A cysteine sits in a loop just past the end of a strand, and that strand and loop run through the site we are looking at. They belong to our target, a DUF4878 domain-containing protein from Clostridium tyrobutyricum.

Here is the target: MKGFDILIKNKKYILFVTIFIFTFVFTSCNKNTQNSNIDRNEIYTIVKESFLTQSGYSNEISKHMSEAVFNNINVYKVYSLNDKQYKKPVKINLDLKQKSQETKNGTTYENMIYSITIKDSQNKTISGSCDVPVKFTIQAANDTWYITNKEEPA

And here is the starting design, a 72-residue minibinder: MEEKLKKYGFNAKVKKIDDGYEVTIYLDPDKVVVLEVIEKGGRIILPFGGDENVDDELFRKIYKVIRKVMRE

In silico complex, binder last:
Amino acid sequence: MKGFDILIKNKKYILFVTIFIFTFVFTSCNKNTQNSNIDRNEIYTIVKESFLTQSGYSNEISKHMSEAVFNNINVYKVYSLNDKQYKKPVKINLDLKQKSQETKNGTTYENMIYSITIKDSQNKTISGSCDVPVKFTIQAANDTWYITNKEEPA
Amino acid sequence: MEEKLKKYGFNAKVKKIDDGYEVTIYLDPDKVVVLEVIEKGGRIILPFGGDENVDDELFRKIYKVIRKVMRE
Repeated sequence: MKGFDILIKNKKYILFVTIFIFTFVFTSCNKNTQNSNIDRNEIYTIVKESFLTQSGYSNEISKHMSEAVFNNINVYKVYSLNDKQYKKPVKINLDLKQKSQETKNGTTYENMIYSITIKDSQNKTISGSCDVPVKFTIQAANDTWYITNKEEPA
Repeated sequence: MEEKLKKYGFNAKVKKIDDGYEVTIYLDPDKVVVLEVIEKGGRIILPFGGDENVDDELFRKIYKVIRKVMRE
């Protein structure tokens, strides 16, 4: 018990915070951050980038989102855009709306609605999704936040 | 699926394929929309085939009905 608390004062504090974030993903966070509203604009920005990025699961996204959630929302992971039948380049339009956020027992839920329209170079619709409700499960710890789960309610 | 699509206003033929369904929707005279219904990563996606372009309003109508049928 002794060495654990004393080491927090050293420069290893930054390393412990990084390890702590990974640990919090696997252990449920408590509700001591109930009054800490997560910056909803930052959540929107990361989610929008995660839908649209061609750079894959980047370091910046990994600070705020699990790889499983990223792979389930990213248009280049979900849609088969490289199919030779499509006239290239394809055009992707995302409409992403924040609807509500609630916190229950220390867990925050961000509700959004998204629409994706994918068109070929001749403006022909080739795929998409429309007005899909999505709920992101967010853990908040200290001054940071992390999306752990995505569900699309019926 | 065909019966449920008809209840929601789409005259359609449905064929099972490896990854989901192929759906042919018969619209106004001589207009046919061909699409696939695939679920990937928890998301329903609709690759469109055939020659008919589907404008944004028609796409919204089709997607909403398909999602409702798939989630029943």

Every structure and outcome that follows is computed rather than measured. Each candidate makes one or more swaps in the best binder so far, which we'll call the incumbent.

We begin with V34I, in the binder's third strand, where valine has no lasting contact with the target. For binding, the swap is predicted to be beneficial, and it joins the incumbent. Isoleucine makes no lasting contact either. Elsewhere, binder L46 shifts its backbone hydrogen bond from target S127 to G128, so the benefit may be indirect.

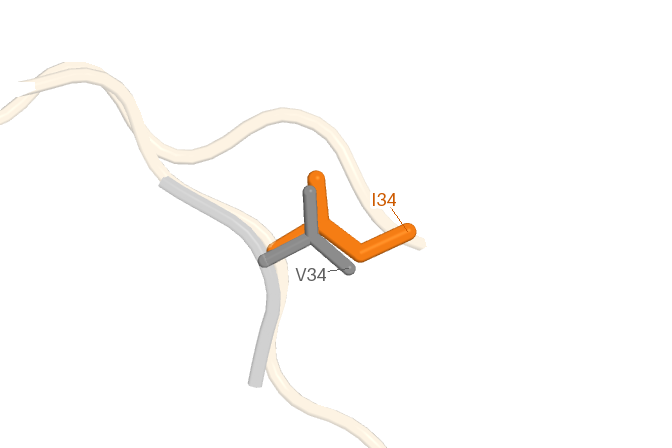
V34I has no target residue near enough to draw; close-ups show old side chains in gray, new ones in orange and target residues in blue. Here and below, any dashes link polar atoms that lie close in one sampled model; the description keeps to bonds found in a majority of the models.

Now take F59L, in the binder's second helix. The phenylalanine rests against target G128, S129 and our cysteine, C130. With leucine, the binder is predicted to be a far weaker hit than the incumbent. No reliable pose emerges, perhaps because leucine cannot cover that stretch as a flat ring does.

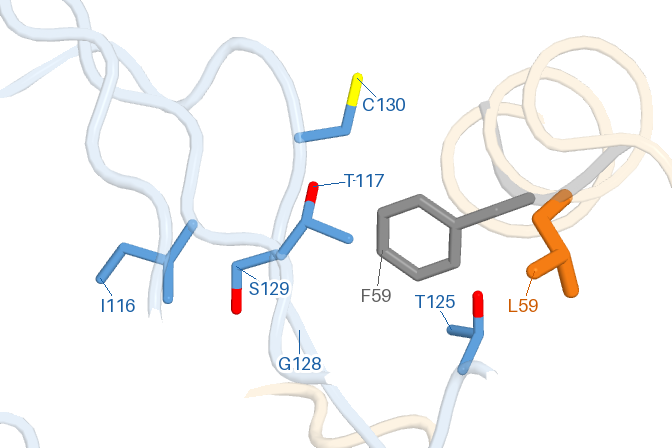
F59L is shown with target G128, S129 and C130.

D51E lengthens a binder loop aspartate that only grazes target K124. With this swap, the complex is expected to form about as readily, so the incumbent stays. Glutamate grazes the same lysine, and its extra reach seems to buy nothing.

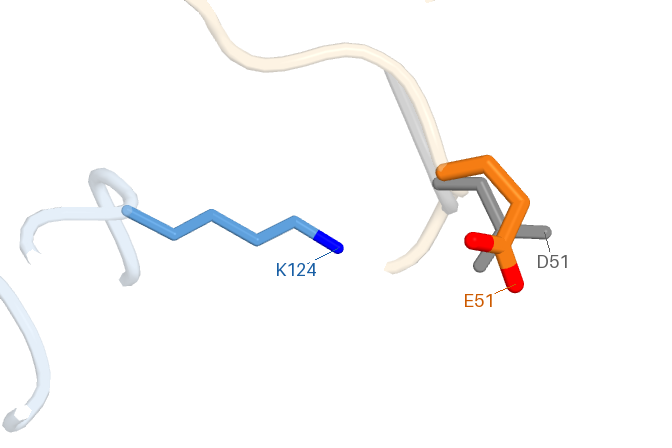
D51E appears beside target K124.

Back on the second helix, Y63E replaces a tyrosine lying against target S129, C130 and V132. The predicted binding outlook is negative. Glutamate keeps the first two contacts and hydrogen bonds to the C130 backbone, but loses V132, while binder K40 and G41 lose contacts too. A new hydrogen bond apparently cannot replace the ring's packing.

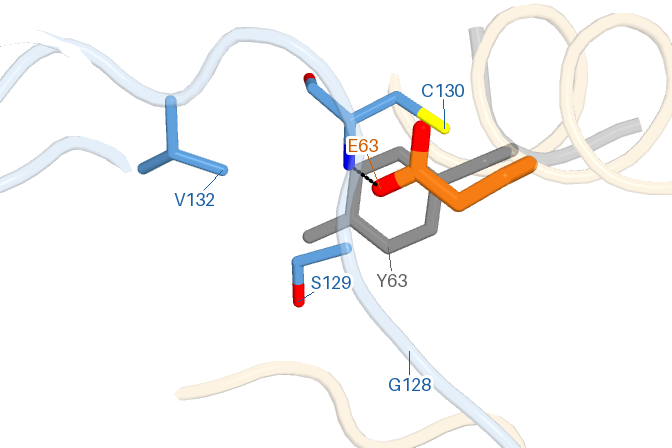
Y63E is drawn with target S129, C130 and V132.

F59Y adds a hydroxyl to the ring that covers target G128 through C130. The prediction for this pairing is strongly unfavorable. Tyrosine reaches target T125 and S127 and hydrogen bonds to the G128 backbone, while binder L46 loses its own bond there, and binder G50 and N53 let go of target K124. The hydroxyl may be competing with the binder's loop.

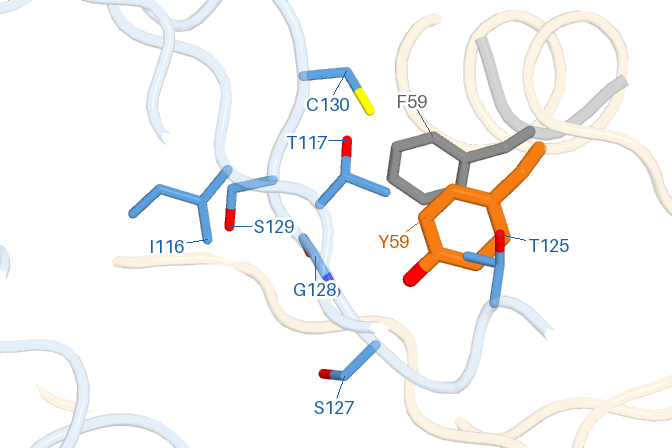
F59Y is shown among target T125, S127, G128 and C130.

What about F59M, which offers the same target patch a flexible side chain in place of the ring? For binding, it is predicted to be highly detrimental, and no dependable pose is found. Taken with leucine and tyrosine, this suggests that the spot needs a flat ring without a polar tip.

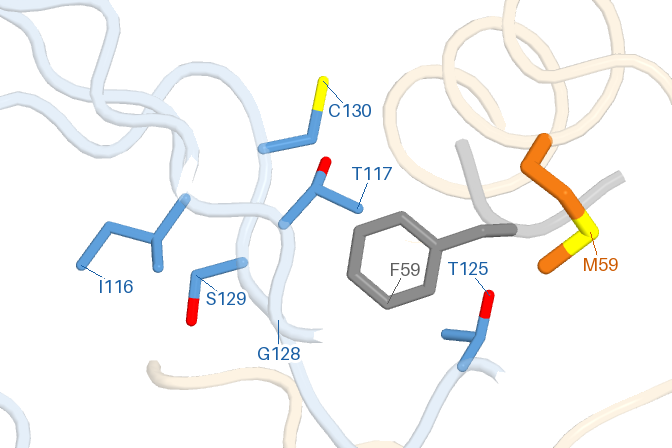
F59M appears with target G128, S129 and C130.

The next candidate combines L46N, D51Q, Y63T and R67Y. In the binder's loop, L46 bonds to target G128 and D51 brushes K124. On its helix, Y63 covers target S129, C130 and V132, and R67 bonds to the backbone of C130 and D131. This binder is modelled as a far weaker hit, with no trustworthy placement. We cannot single out one swap.

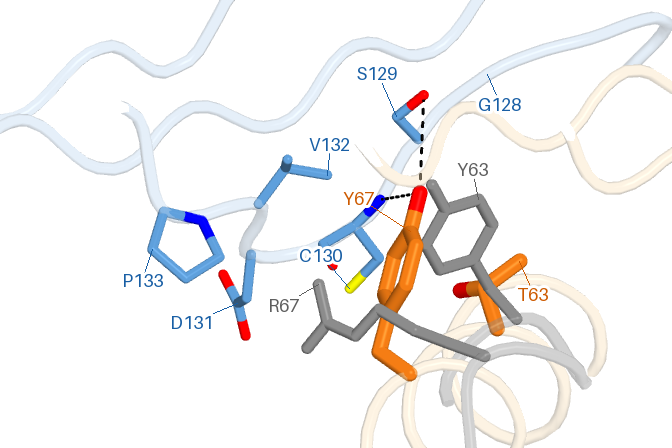
R67Y and Y63T are shown along target G128 through P133.

Another group is K40W, I45Q, F48L and Y63L. On the binder's strands, K40 touches target K77 and V78, and I45 touches V78 and Y79. Loop residue F48 lies on target T125 and I126, and helix residue Y63 lies by the cysteine. The complex is expected to form far less readily, and its pose is unresolved. Several packing contacts change together, so the cause stays open.

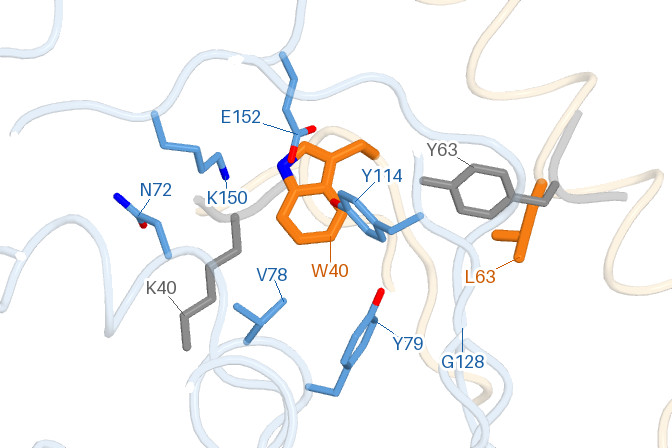
Y63L and K40W appear with target residues including V78, Y79 and G128.

Now consider F10L, G41A, D56N and R67E. In the binder's loops, F10 has no steady partner and the G41 backbone bonds to target K150. On its helix, D56 forms a salt bridge with target K119, and R67 bonds to the backbone of C130 and D131. The predicted outlook is positive, and all four swaps carry forward.

Alanine keeps the K150 bond and adds packing against target N72 and V78. Asparagine holds K119 through a hydrogen bond, while binder L10 and E67 make no lasting contact. Binder Y63 also slips off target V132. Alanine's methyl group is a tempting explanation for the gain, but no candidate isolates it.

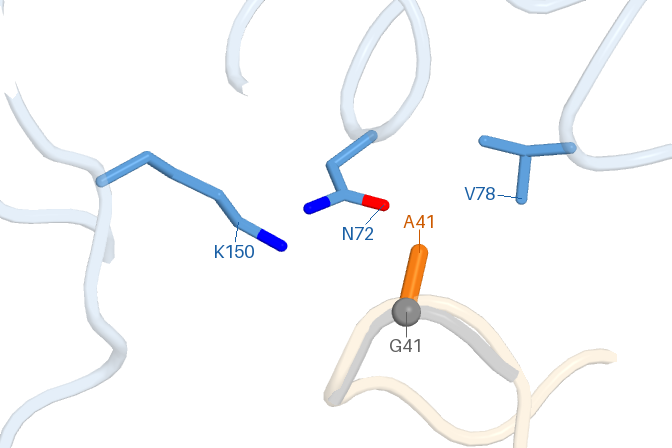
G41A is shown with target N72, V78 and K150.

L46Q changes the loop leucine whose backbone pairs with target G128. Against this target, it is computed to be strongly unfavorable, and no convincing pose appears. Glutamine has the same backbone groups, so leucine's side chain may be what holds them in position.

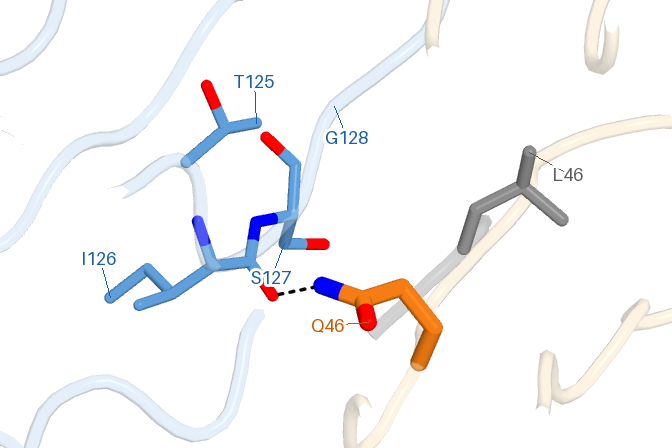
L46Q is drawn beside target T125 through G128.

D51Q, now alone, removes the charge from the loop residue skimming target K124. For binding, it is predicted to be neutral, and we keep the incumbent. Glutamine skims the lysine too, suggesting that the charge contributes little.

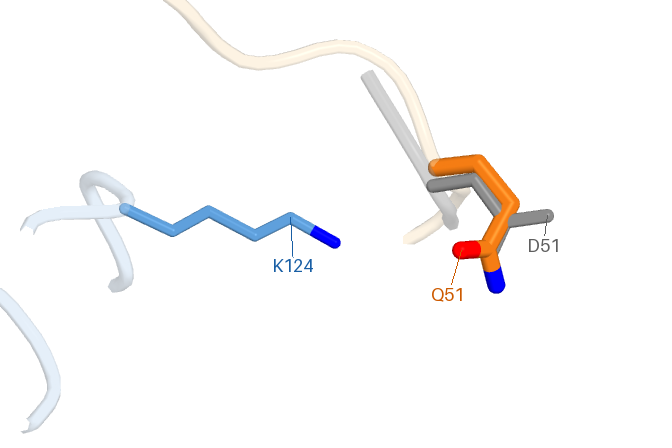
D51Q appears next to target K124.

L46N also returns alone, putting a short amide at the position bonded to target G128. This binder is a far weaker predicted hit than the incumbent and cannot be placed with confidence. As with glutamine, a polar side chain may fail to support the loop.

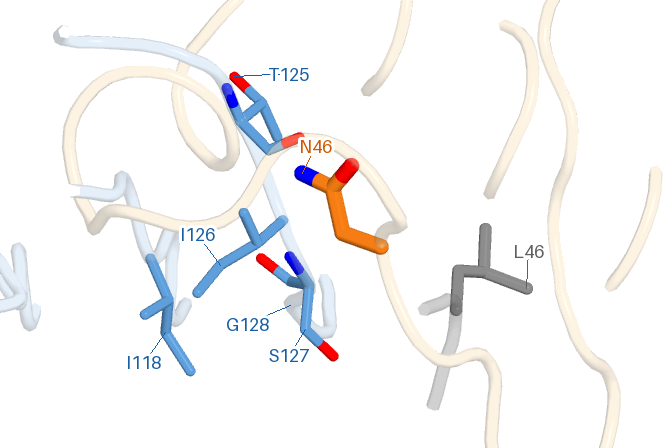
L46N is shown with target I118 and T125 through G128.

F48K replaces the loop phenylalanine that leans on target T125 and I126 and shares a backbone hydrogen bond with I126. With lysine, the complex is expected to form far less readily. There is no reliable pose to inspect, but a flexible, charged chain is probably a poor substitute for a ring against isoleucine.

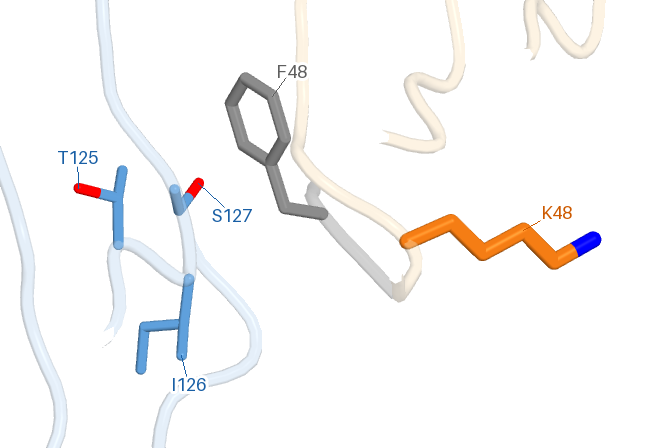
F48K is drawn with target T125, I126 and S127.

Y63E comes up again, this time in an incumbent whose tyrosine touches just target S129 and C130. The predicted outlook is strongly negative, and now no credible pose is found. The binder may depend more on this ring after its intervening swaps, though the contacts don't establish why.

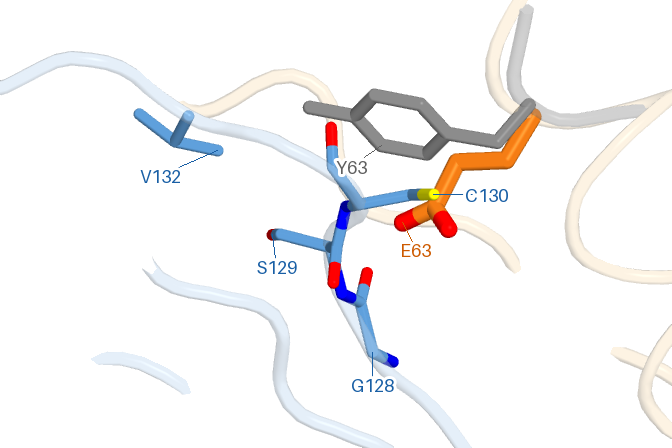
Y63E appears with target G128, S129, C130 and V132.

G49S gives a side chain to a binder loop glycine that has no regular contact with the target. The prediction is favorable, and serine enters the incumbent. It only brushes target Q85, while binder R43 gains packing on target V132 and binder K40 loses its bond to target K77. Serine might steady the loop, but these small changes don't clearly explain the gain.

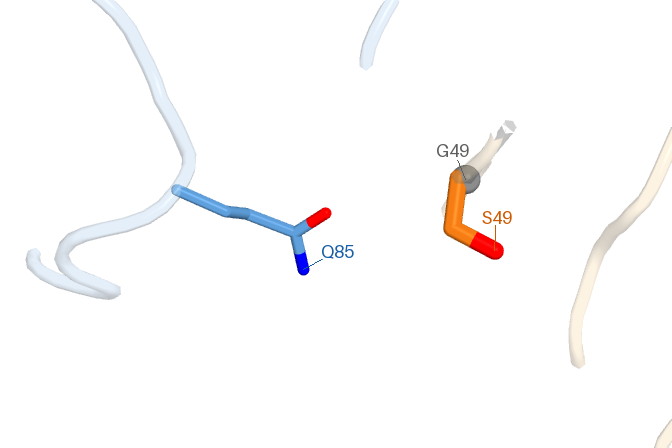
G49S is shown beside target Q85.

L46F keeps the position paired with target G128 hydrophobic but enlarges it. For binding, this is predicted to be highly detrimental. The backbone bond moves to target S127. Since the polar replacements also fared badly, leucine's shape and its nonpolar character probably both matter.

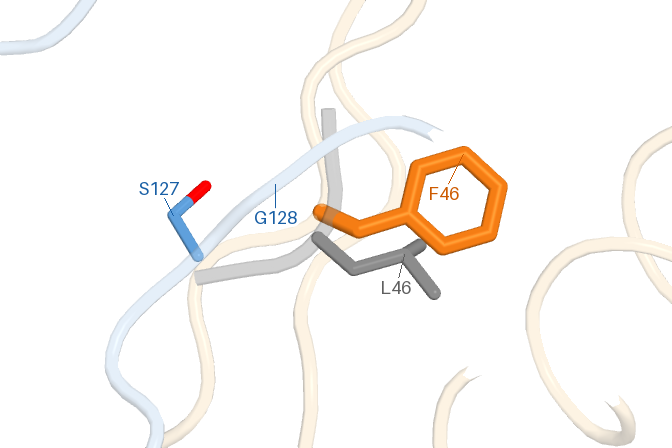
L46F is drawn with target S127 and G128.

D51S shortens the loop residue at the fringe of target K124. The binder is modelled as a comparable hit, so the incumbent stands. Serine makes the same glancing contact as glutamate and glutamine did, which fits a position peripheral to the interface.

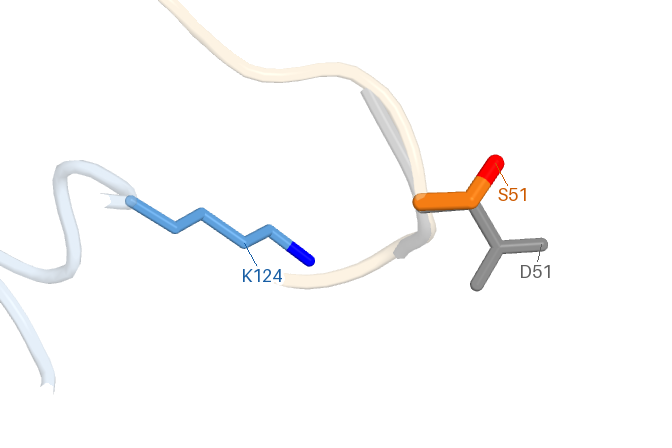
D51S appears alongside target K124.

Next come L46E, N53G, N56D and Y63F together. Binder L46 pairs with target G128, binder N53 touches target K124 and T125, binder N56 bonds to target K119, and binder Y63 rests on target S129 and C130. The complex is expected to form far less readily, and no firm pose results. Losing L46 is a plausible cause, given its single swaps, but the effects aren't separated here.

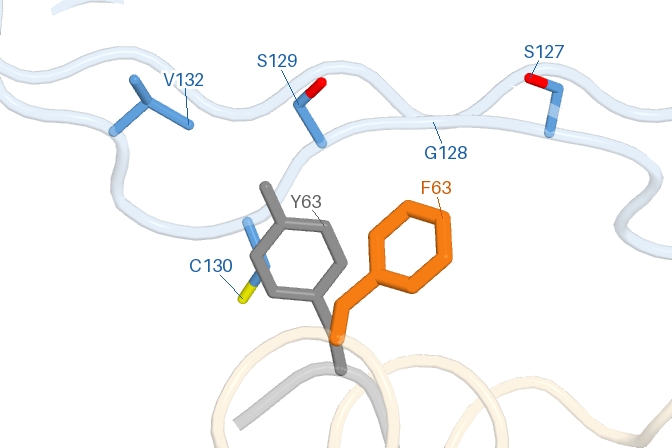
Y63F is shown with target S127 through C130 and V132.

Then we have R43I, F48T, N56D and F59L. R43, on the binder's fourth strand, hydrogen bonds to target N72 and Y114 and lies against V78, Y114 and V132. Binder F48 meets target T125 and I126, N56 meets target K119, and F59 meets target G128 and C130. The predicted outlook is strongly negative, with no dependable pose. F59L was damaging alone, so we learn little about the arginine itself.

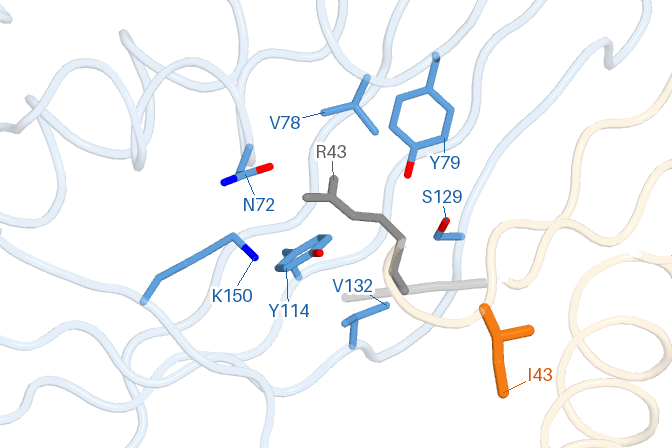
R43I is drawn among target N72, V78, Y114, V132 and K150.

The best design overall therefore carries F10L, V34I, G41A, G49S, D56N and R67E. It is predicted to bind far better than the start, and its interface is modelled with confidence.

Here is its sequence: MEEKLKKYGLNAKVKKIDDGYEVTIYLDPDKVVILEVIEKAGRIILPFSGDENVDNELFRKIYKVIEKVMRE

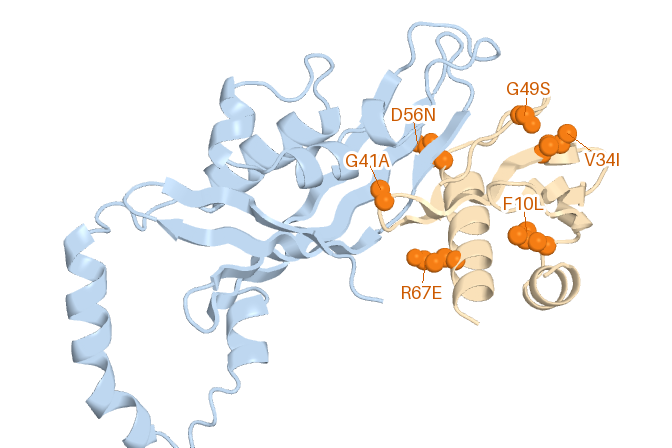
The whole final complex shows the target in pale blue and the binder in pale orange, with side chains that differ from the start as orange spheres.

So what does this target want? The predictions favor a binder that follows target K124 through S129 with backbone hydrogen bonds, supplied here by binder I44, L46, F48, G50 and V54. Around those bonds, they favor leucine at binder position 46, phenylalanine at 48 and 59, and tyrosine at 63, with the last two rings lying against the target's cysteine.

In the modelled complex, binder K40, A41, R43 and I45 also gather around target V78, and binder R60 and K64 form salt bridges with target D131, although none of these was tested alone. Isoleucine at binder position 34 and serine at 49 are favored despite little or no direct contact, and position 51 tolerates each polar residue tried.

The predictions argue against a polar or bulkier residue at binder position 46, lysine at 48 and glutamate at 63. At position 59 they disfavor even close substitutes for phenylalanine, down to a single added hydroxyl.